# Editing a nanobody against a DUF4878 domain-containing protein

The target is a DUF4878 domain-containing protein from unclassified Gemmatimonadota.

Target sequence: MKRRLVLLVLLAALTACGGNRGPQTPVPQSMNESLTQFMAAVKANDLKRMGELWGTEHGPAAGSMDSDVLRRRITVIQKYLEHSGYRVIEGPLLVPGHDDLRTFRVELQRNSCNQVLPIDVVRTRSGGWLVYDVHLESAGNPVGPCQPSGTGTRP

Starting nanobody, numbered sequentially along the chain: QVQLVESGGGLVQAGGSLRLSCAASGFLFEFYAYGWYRQAPGKQRELVAAINPDGRTKYGDSVKGRFTISRGNAKNTVYLQMNSLSVEDTAVYYCARNRGLFGNDIDDIDFAYWGQGTQVTVSS

Here is the predicted structure of the unmutated complex.
Amino acid sequence: MKRRLVLLVLLAALTACGGNRGPQTPVPQSMNESLTQFMAAVKANDLKRMGELWGTEHGPAAGSMDSDVLRRRITVIQKYLEHSGYRVIEGPLLVPGHDDLRTFRVELQRNSCNQVLPIDVVRTRSGGWLVYDVHLESAGNPVGPCQPSGTGTRP
Amino acid sequence: QVQLVESGGGLVQAGGSLRLSCAASGFLFEFYAYGWYRQAPGKQRELVAAINPDGRTKYGDSVKGRFTISRGNAKNTVYLQMNSLSVEDTAVYYCARNRGLFGNDIDDIDFAYWGQGTQVTVSS
């Protein structure tokens, strides 16, 4: 079950049809712009923009995901990726078995405690790039002590 | 890191029941989709059951009506209740979690993290 709304959104010049939810910003056309714009939206707490930059090969989550689900997901992502700054320390890297994915290793700077996490971007069918997986298990607890994510549970 | 640890496998007679558990490490358990896959010797891994964050479920055709997937948020655990077992259910059973906070629609789950598996053997 997939929604293909992104292709129709790219025809925003046809605003007279009345079925559009308004024009959508085009998806970024490079991997680096996808990451940069997403992280800027995180820092600005711009949840709407984050939902336009997060998605799959079929297009942005904002074009297909239920709005309440999207808001809850994006809110969690924003909180866990909140930062004073960031830098790309490696990437884009190939993802084995996924020709349409690339991974950046990103260092978040926050709470005097830097965390490194992978952030995946995906090539869309229209040729742009969106953030796909943000690997929140590696981002650490945004309000807790400096600990790698996923290490707080026993085997 | 994401860890998935299966338990509850073993030897059981045909017609019997078994309950598998999958303990998921990490946080945000309630936001992810989980599934059970199985692989019999010489066969490809196949979907047994999946459950998304809002509780919708999906089952493989050969297990519908006999198996039930569920999740316990308080224990970060996914369960597979297997009833009316037959020899054809003999396999290694694997727990899986989807990749991230996207792509957990029950009909299109991108499973990316896997446990080591637990053996289920059904004797006739």

Every structure and effect described here comes from a computed prediction of the interface, not from measurement.

## 1. R97→E

The edit reverses the charge of R97, in the binder's CDR3 loop, which forms a salt bridge with target E137. The result is a large predicted loss, so the starting design remains the reference. The mutant cannot be placed reliably on the target, but repulsion between the two glutamates is a plausible cause.

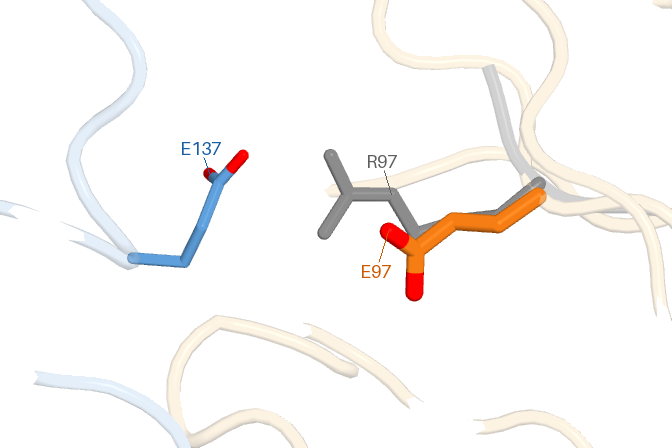
R97→E, overlaid on the reference pose beside target E137, with the old side chain gray, the new one orange and target residues blue. Throughout, dashed lines are the polar contacts of just the one model drawn; the description keeps to bonds found in a majority of the models.

## 2. L101→Q

Binder L101, in CDR3, rests against target W54, I77 and L136, and its backbone hydrogen-bonds to target R73. With glutamine the prediction is essentially unchanged, and leucine stays. Q101 keeps the W54 contact and the backbone bond, suggesting that leucine's other contacts add little.

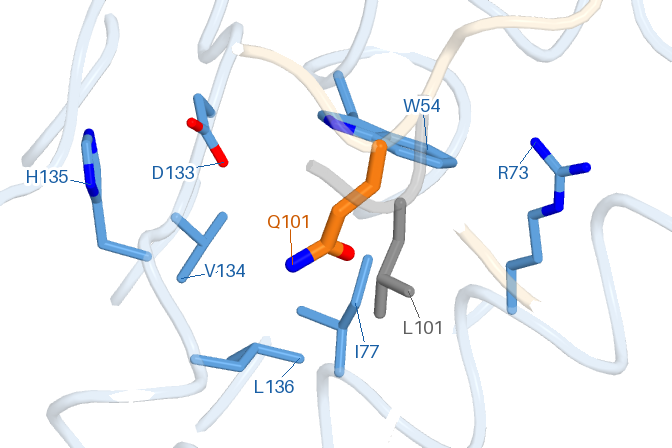
L101→Q among target W54, R73, I77 and L136.

## 3. L101→M

Methionine replaces the same leucine against target W54, I77 and L136. This brings a large predicted gain, and the mutant becomes the reference. M101 keeps W54, I77 and the backbone bond, and packs against target R73 instead of L136; binder F27 loses contact with target E137. An unbranched, flexible hydrophobic chain probably fits this site better.

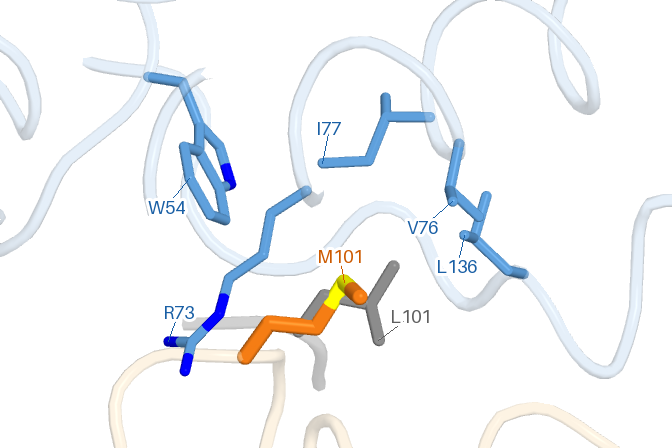
L101→M among target W54, R73, V76, I77 and L136.

## 4. G100→S

The edit adds a side chain to CDR3 residue G100, whose backbone hydrogen-bonds to target D133. A predicted loss follows, and glycine is kept. S100 lies against target Y132 and D133 without that bond. Even a small side chain may crowd the loop or restrict its backbone.

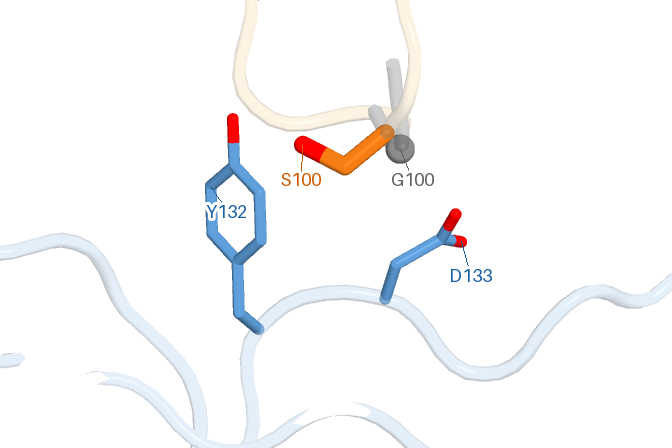
G100→S beside target Y132 and D133.

## 5. D110→S

In CDR3, D110 forms a hydrogen bond with target Y132. Serine gives a predicted loss and is set aside. S110 only grazes target H98, and its shorter, neutral side chain seems unable to replace the carboxylate as a partner for the tyrosine.

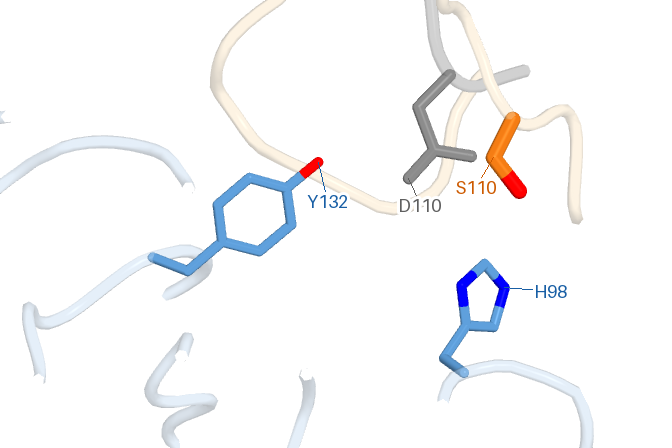
D110→S near target H98 and Y132.

## 6. D108→G

This edit removes the side chain of CDR3 residue D108, which hydrogen-bonds to target H58. The predicted effect is about neutral, so the reference stands. G108 has no consistent contact with the target, suggesting that the bond brings little net benefit.

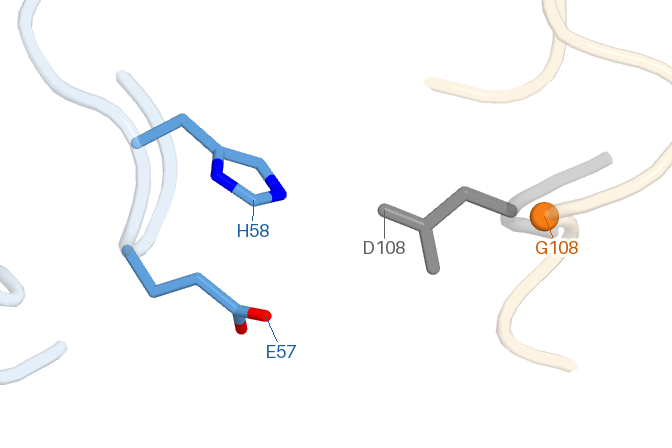
D108→G near target E57 and H58.

## 7. R99→Y

R99, in CDR3, hydrogen-bonds to target H98 and lies along the target's L101, Y132 and D133. Tyrosine produces a predicted loss and is not adopted. Y99 contacts target L101, Y132 and H135 and hydrogen-bonds to D120, but binder G100, N104 and D110 lose their respective bonds to target D133, R73 and Y132. Accommodating the ring probably shifts the rest of the loop.

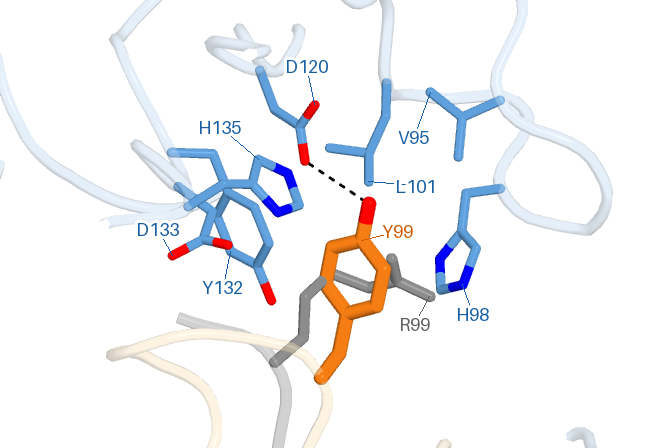
R99→Y among target H98, L101, D120, Y132, D133 and H135.

## 8. D110→L

A hydrophobic side chain replaces binder D110, the hydrogen-bond partner of target Y132. The mutant shows a predicted loss, and aspartate stays. L110 leans on target H98, while binder R99 trades its H98 bond for a salt bridge to target D120 and a backbone bond to Y132. As with serine, the missing aspartate-to-tyrosine bond is the likely cost.

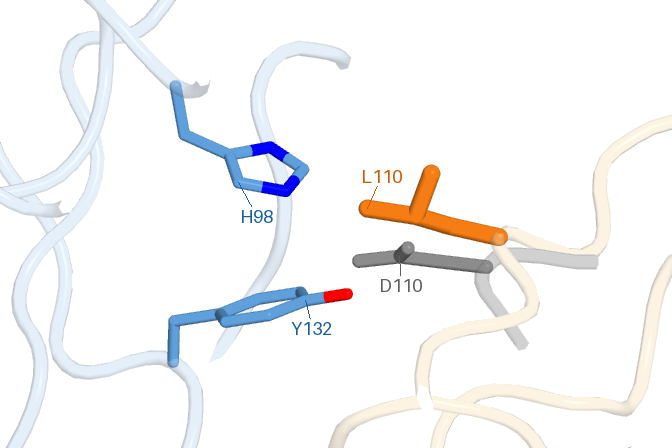
D110→L beside target H98 and Y132.

## 9. R97→H

In the current reference, binder R97 only brushes target E137. Changing it to histidine leads to a predicted loss, so arginine remains. H97 makes no stable target contact, binder L28 leaves target V76, and binder G100 loses its bond to target D133. Arginine's reach and positive charge may help seat the binder, which would also fit the glutamate result.

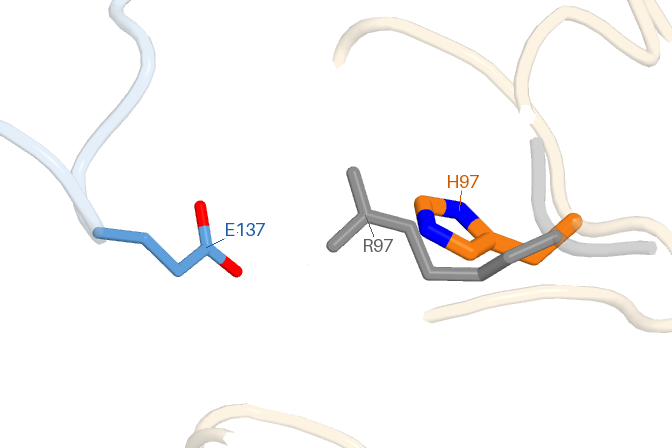
R97→H near target E137.

## 10. N104→D

N104, in CDR3, hydrogen-bonds to target R73. Aspartate yields a predicted gain and joins M101 in the new reference. The contact becomes a salt bridge. Because the two side chains are nearly the same shape, the benefit probably comes from placing a negative charge beside the arginine.

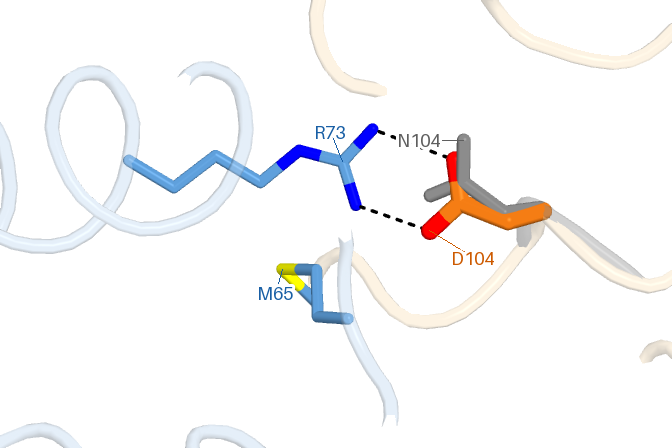
N104→D beside target M65 and R73.

## 11. G100→S

Serine again replaces binder G100, which in this reference makes only light contact with target D133. The outcome is a predicted loss, and the reference holds. S100 presses against target Y132 and D133, while binder R99 loses its packing against target L101 and D133. With no G100 hydrogen bond to lose this time, crowding or altered loop geometry looks the better explanation.

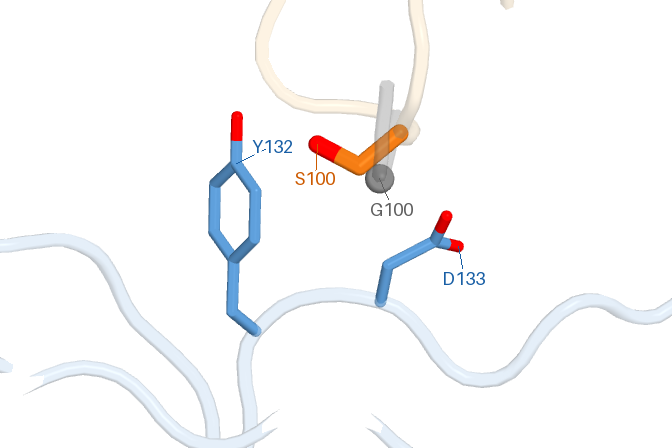
G100→S in the D104 background, with target Y132 and D133.

## 12. P53→A

P53 sits in the binder's CDR2, just within reach of target R73. Alanine causes a large predicted loss and is discarded. A53 touches R73 just as lightly, so the contacts do not explain the result. Proline's rigid backbone may help preserve the loop's shape.

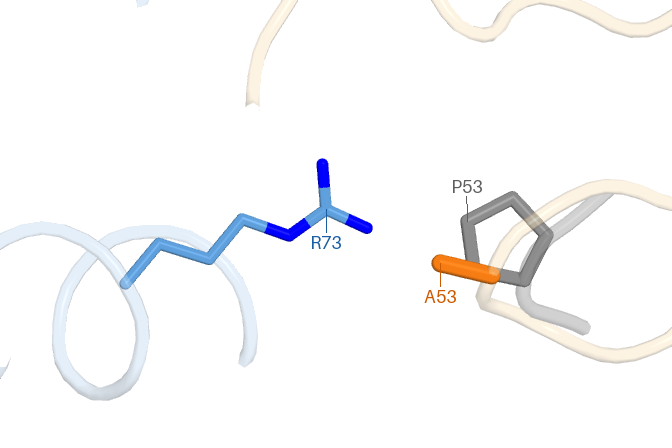
P53→A near target R73.

## 13. F31→G

The ring of F31, in CDR1, lies across R72, R73 and V76 on a target helix. Removing it gives a large predicted loss, and phenylalanine is retained. G31 has no lasting target contact. Binder F27 picks up target L136, but binder R99 loses target H98 and L101, and binder D110 loses its bond to target Y132. The ring appears to be an anchor that also helps position CDR3.

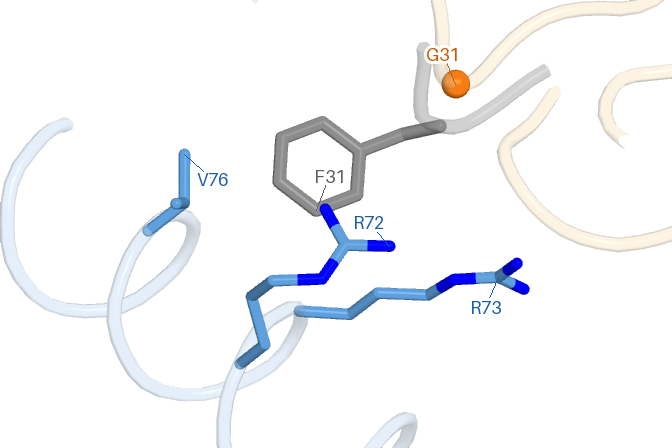
F31→G beside target R72, R73 and V76.

## 14. R99→K

Lysine keeps the positive charge of binder R99, which bonds to target H98 and contacts target L101, Y132 and D133. The predicted loss is large, leaving the reference as it is. K99 merely skims target V95 and D133, and the links from binder D104 to target R73 and binder D110 to target Y132 disappear. Charge alone seems insufficient without arginine's flat, hydrogen-bonding guanidinium group.

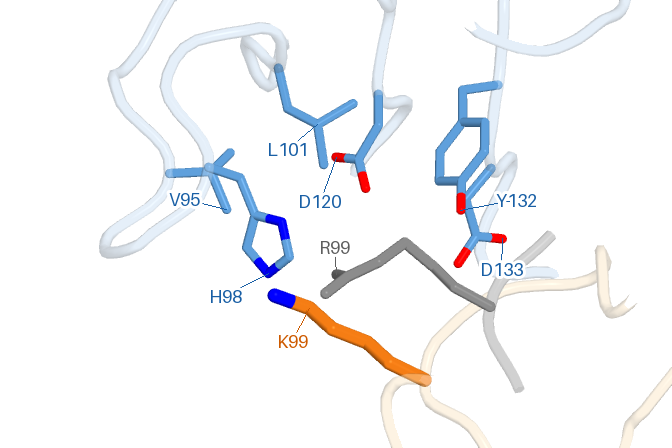
R99→K among target V95, H98, L101, Y132 and D133.

## 15. M101→Y

Binder M101 nestles against target W54, R73 and I77. Tyrosine here means a large predicted loss, so methionine stays. Y101 keeps the backbone bond to R73 but packs against W54, I77 and L136, as leucine does; binder F27 also gains contact with target L136. The rigid ring probably cannot follow this surface as methionine can.

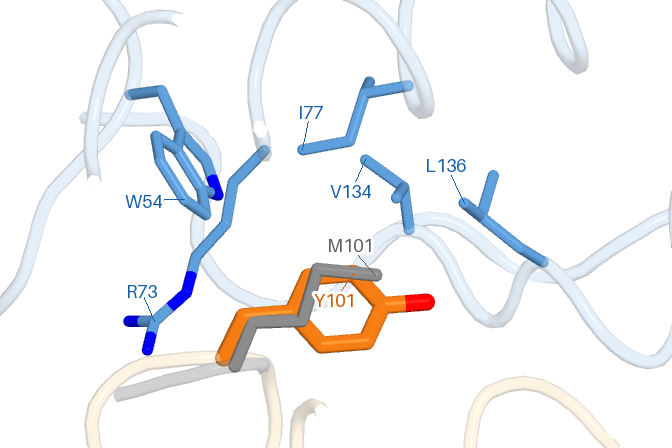
M101→Y among target W54, R73, I77, V134 and L136.

## 16. M101→G

Glycine strips binder M101 of the side chain that meets target W54, R73 and I77. A large predicted loss results, and the edit is dropped. G101 retains only the backbone bond to R73. Binder F31 gains target I77 and L136, while binder R99 loses target L101. The backbone bond survives in every variant at this position, so side-chain fit probably separates them.

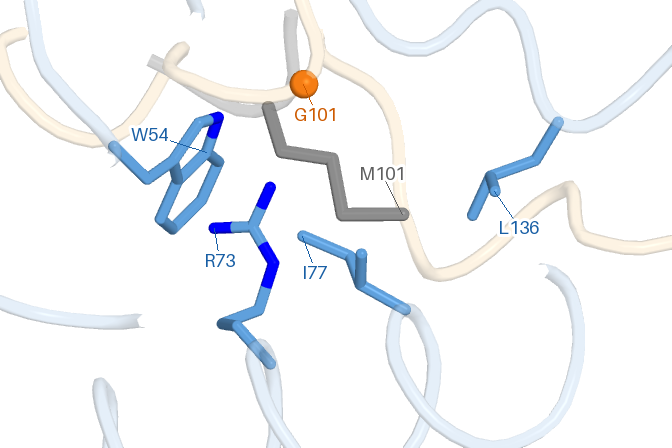
M101→G among target W54, R73, I77 and L136.

## 17. R99→G

The edit removes binder R99's side chain from target H98, L101, Y132 and D133. This mutant suffers a large predicted loss and is not carried forward. G99 scarcely reaches Y132 and D133. Binder G100 and M101 gain backbone bonds to target Y132, and binder F31 meets target I77, but binder V2, M101 and F102 lose packing against target E137, R73 and G55, respectively. The rearranged interface apparently cannot make up for the arginine.

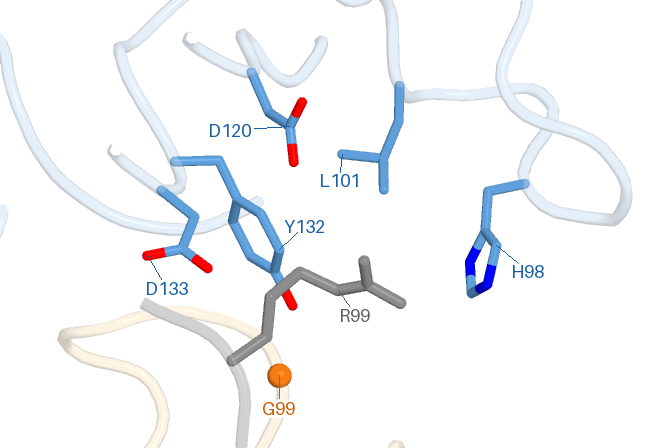
R99→G among target H98, L101, D120, Y132 and D133.

## 18. G100→Y

Tyrosine replaces binder G100, which lightly touches target D133. The prediction is a large loss, and glycine stays. No dependable pose emerges, so the new contacts are unknown. Together with the serine mutants, this suggests that the position has little room or needs glycine's backbone freedom.

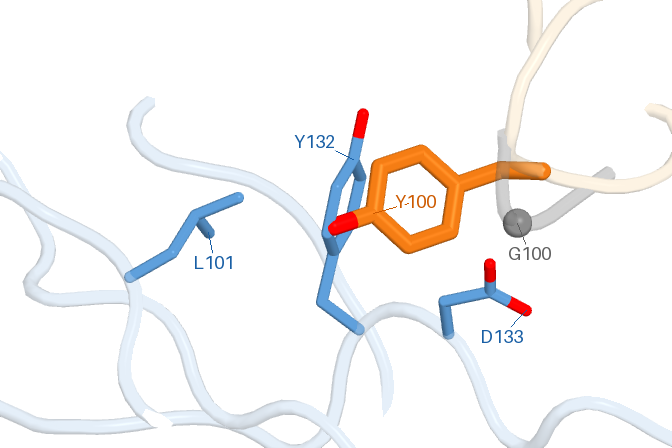
G100→Y, overlaid on the reference pose near target L101, Y132 and D133.

## The best design and what the target favors

The best design carries L101→M/N104→D, a large predicted gain over the start, and its interface is modelled with confidence.

Final sequence: QVQLVESGGGLVQAGGSLRLSCAASGFLFEFYAYGWYRQAPGKQRELVAAINPDGRTKYGDSVKGRFTISRGNAKNTVYLQMNSLSVEDTAVYYCARNRGMFGDDIDDIDFAYWGQGTQVTVSS

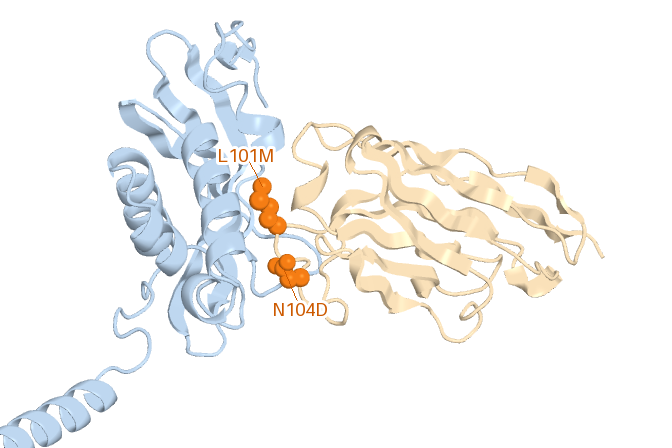
The final complex, with the target pale blue, the binder pale orange and the edited side chains M101 and D104 as orange spheres.

The predictions favor an interface carried mainly by CDR3. At binder position 101 they prefer flexible, hydrophobic methionine, the only residue tried that packs against target R73 as well as W54 and I77. They also favor aspartate at 104 to pair with target R73, arginine at 99 to span target H98, Y132 and D133, and aspartate at 110 to bond with target Y132. In CDR1, they favor keeping the aromatic F31 against the target helix.

Binder F102 covers a broad target patch including W54, M65 and Y132, but no mutant tests its importance. Binder D108 appears dispensable, perhaps because the like charge of nearby target E57 offsets its hydrogen bond.

The predictions disfavor adding a side chain at binder G100, replacing P53 with alanine, giving up the positive charge of R97, or putting tyrosine or glycine at 101. At position 99, even the similarly charged lysine is a poor predicted substitute for arginine.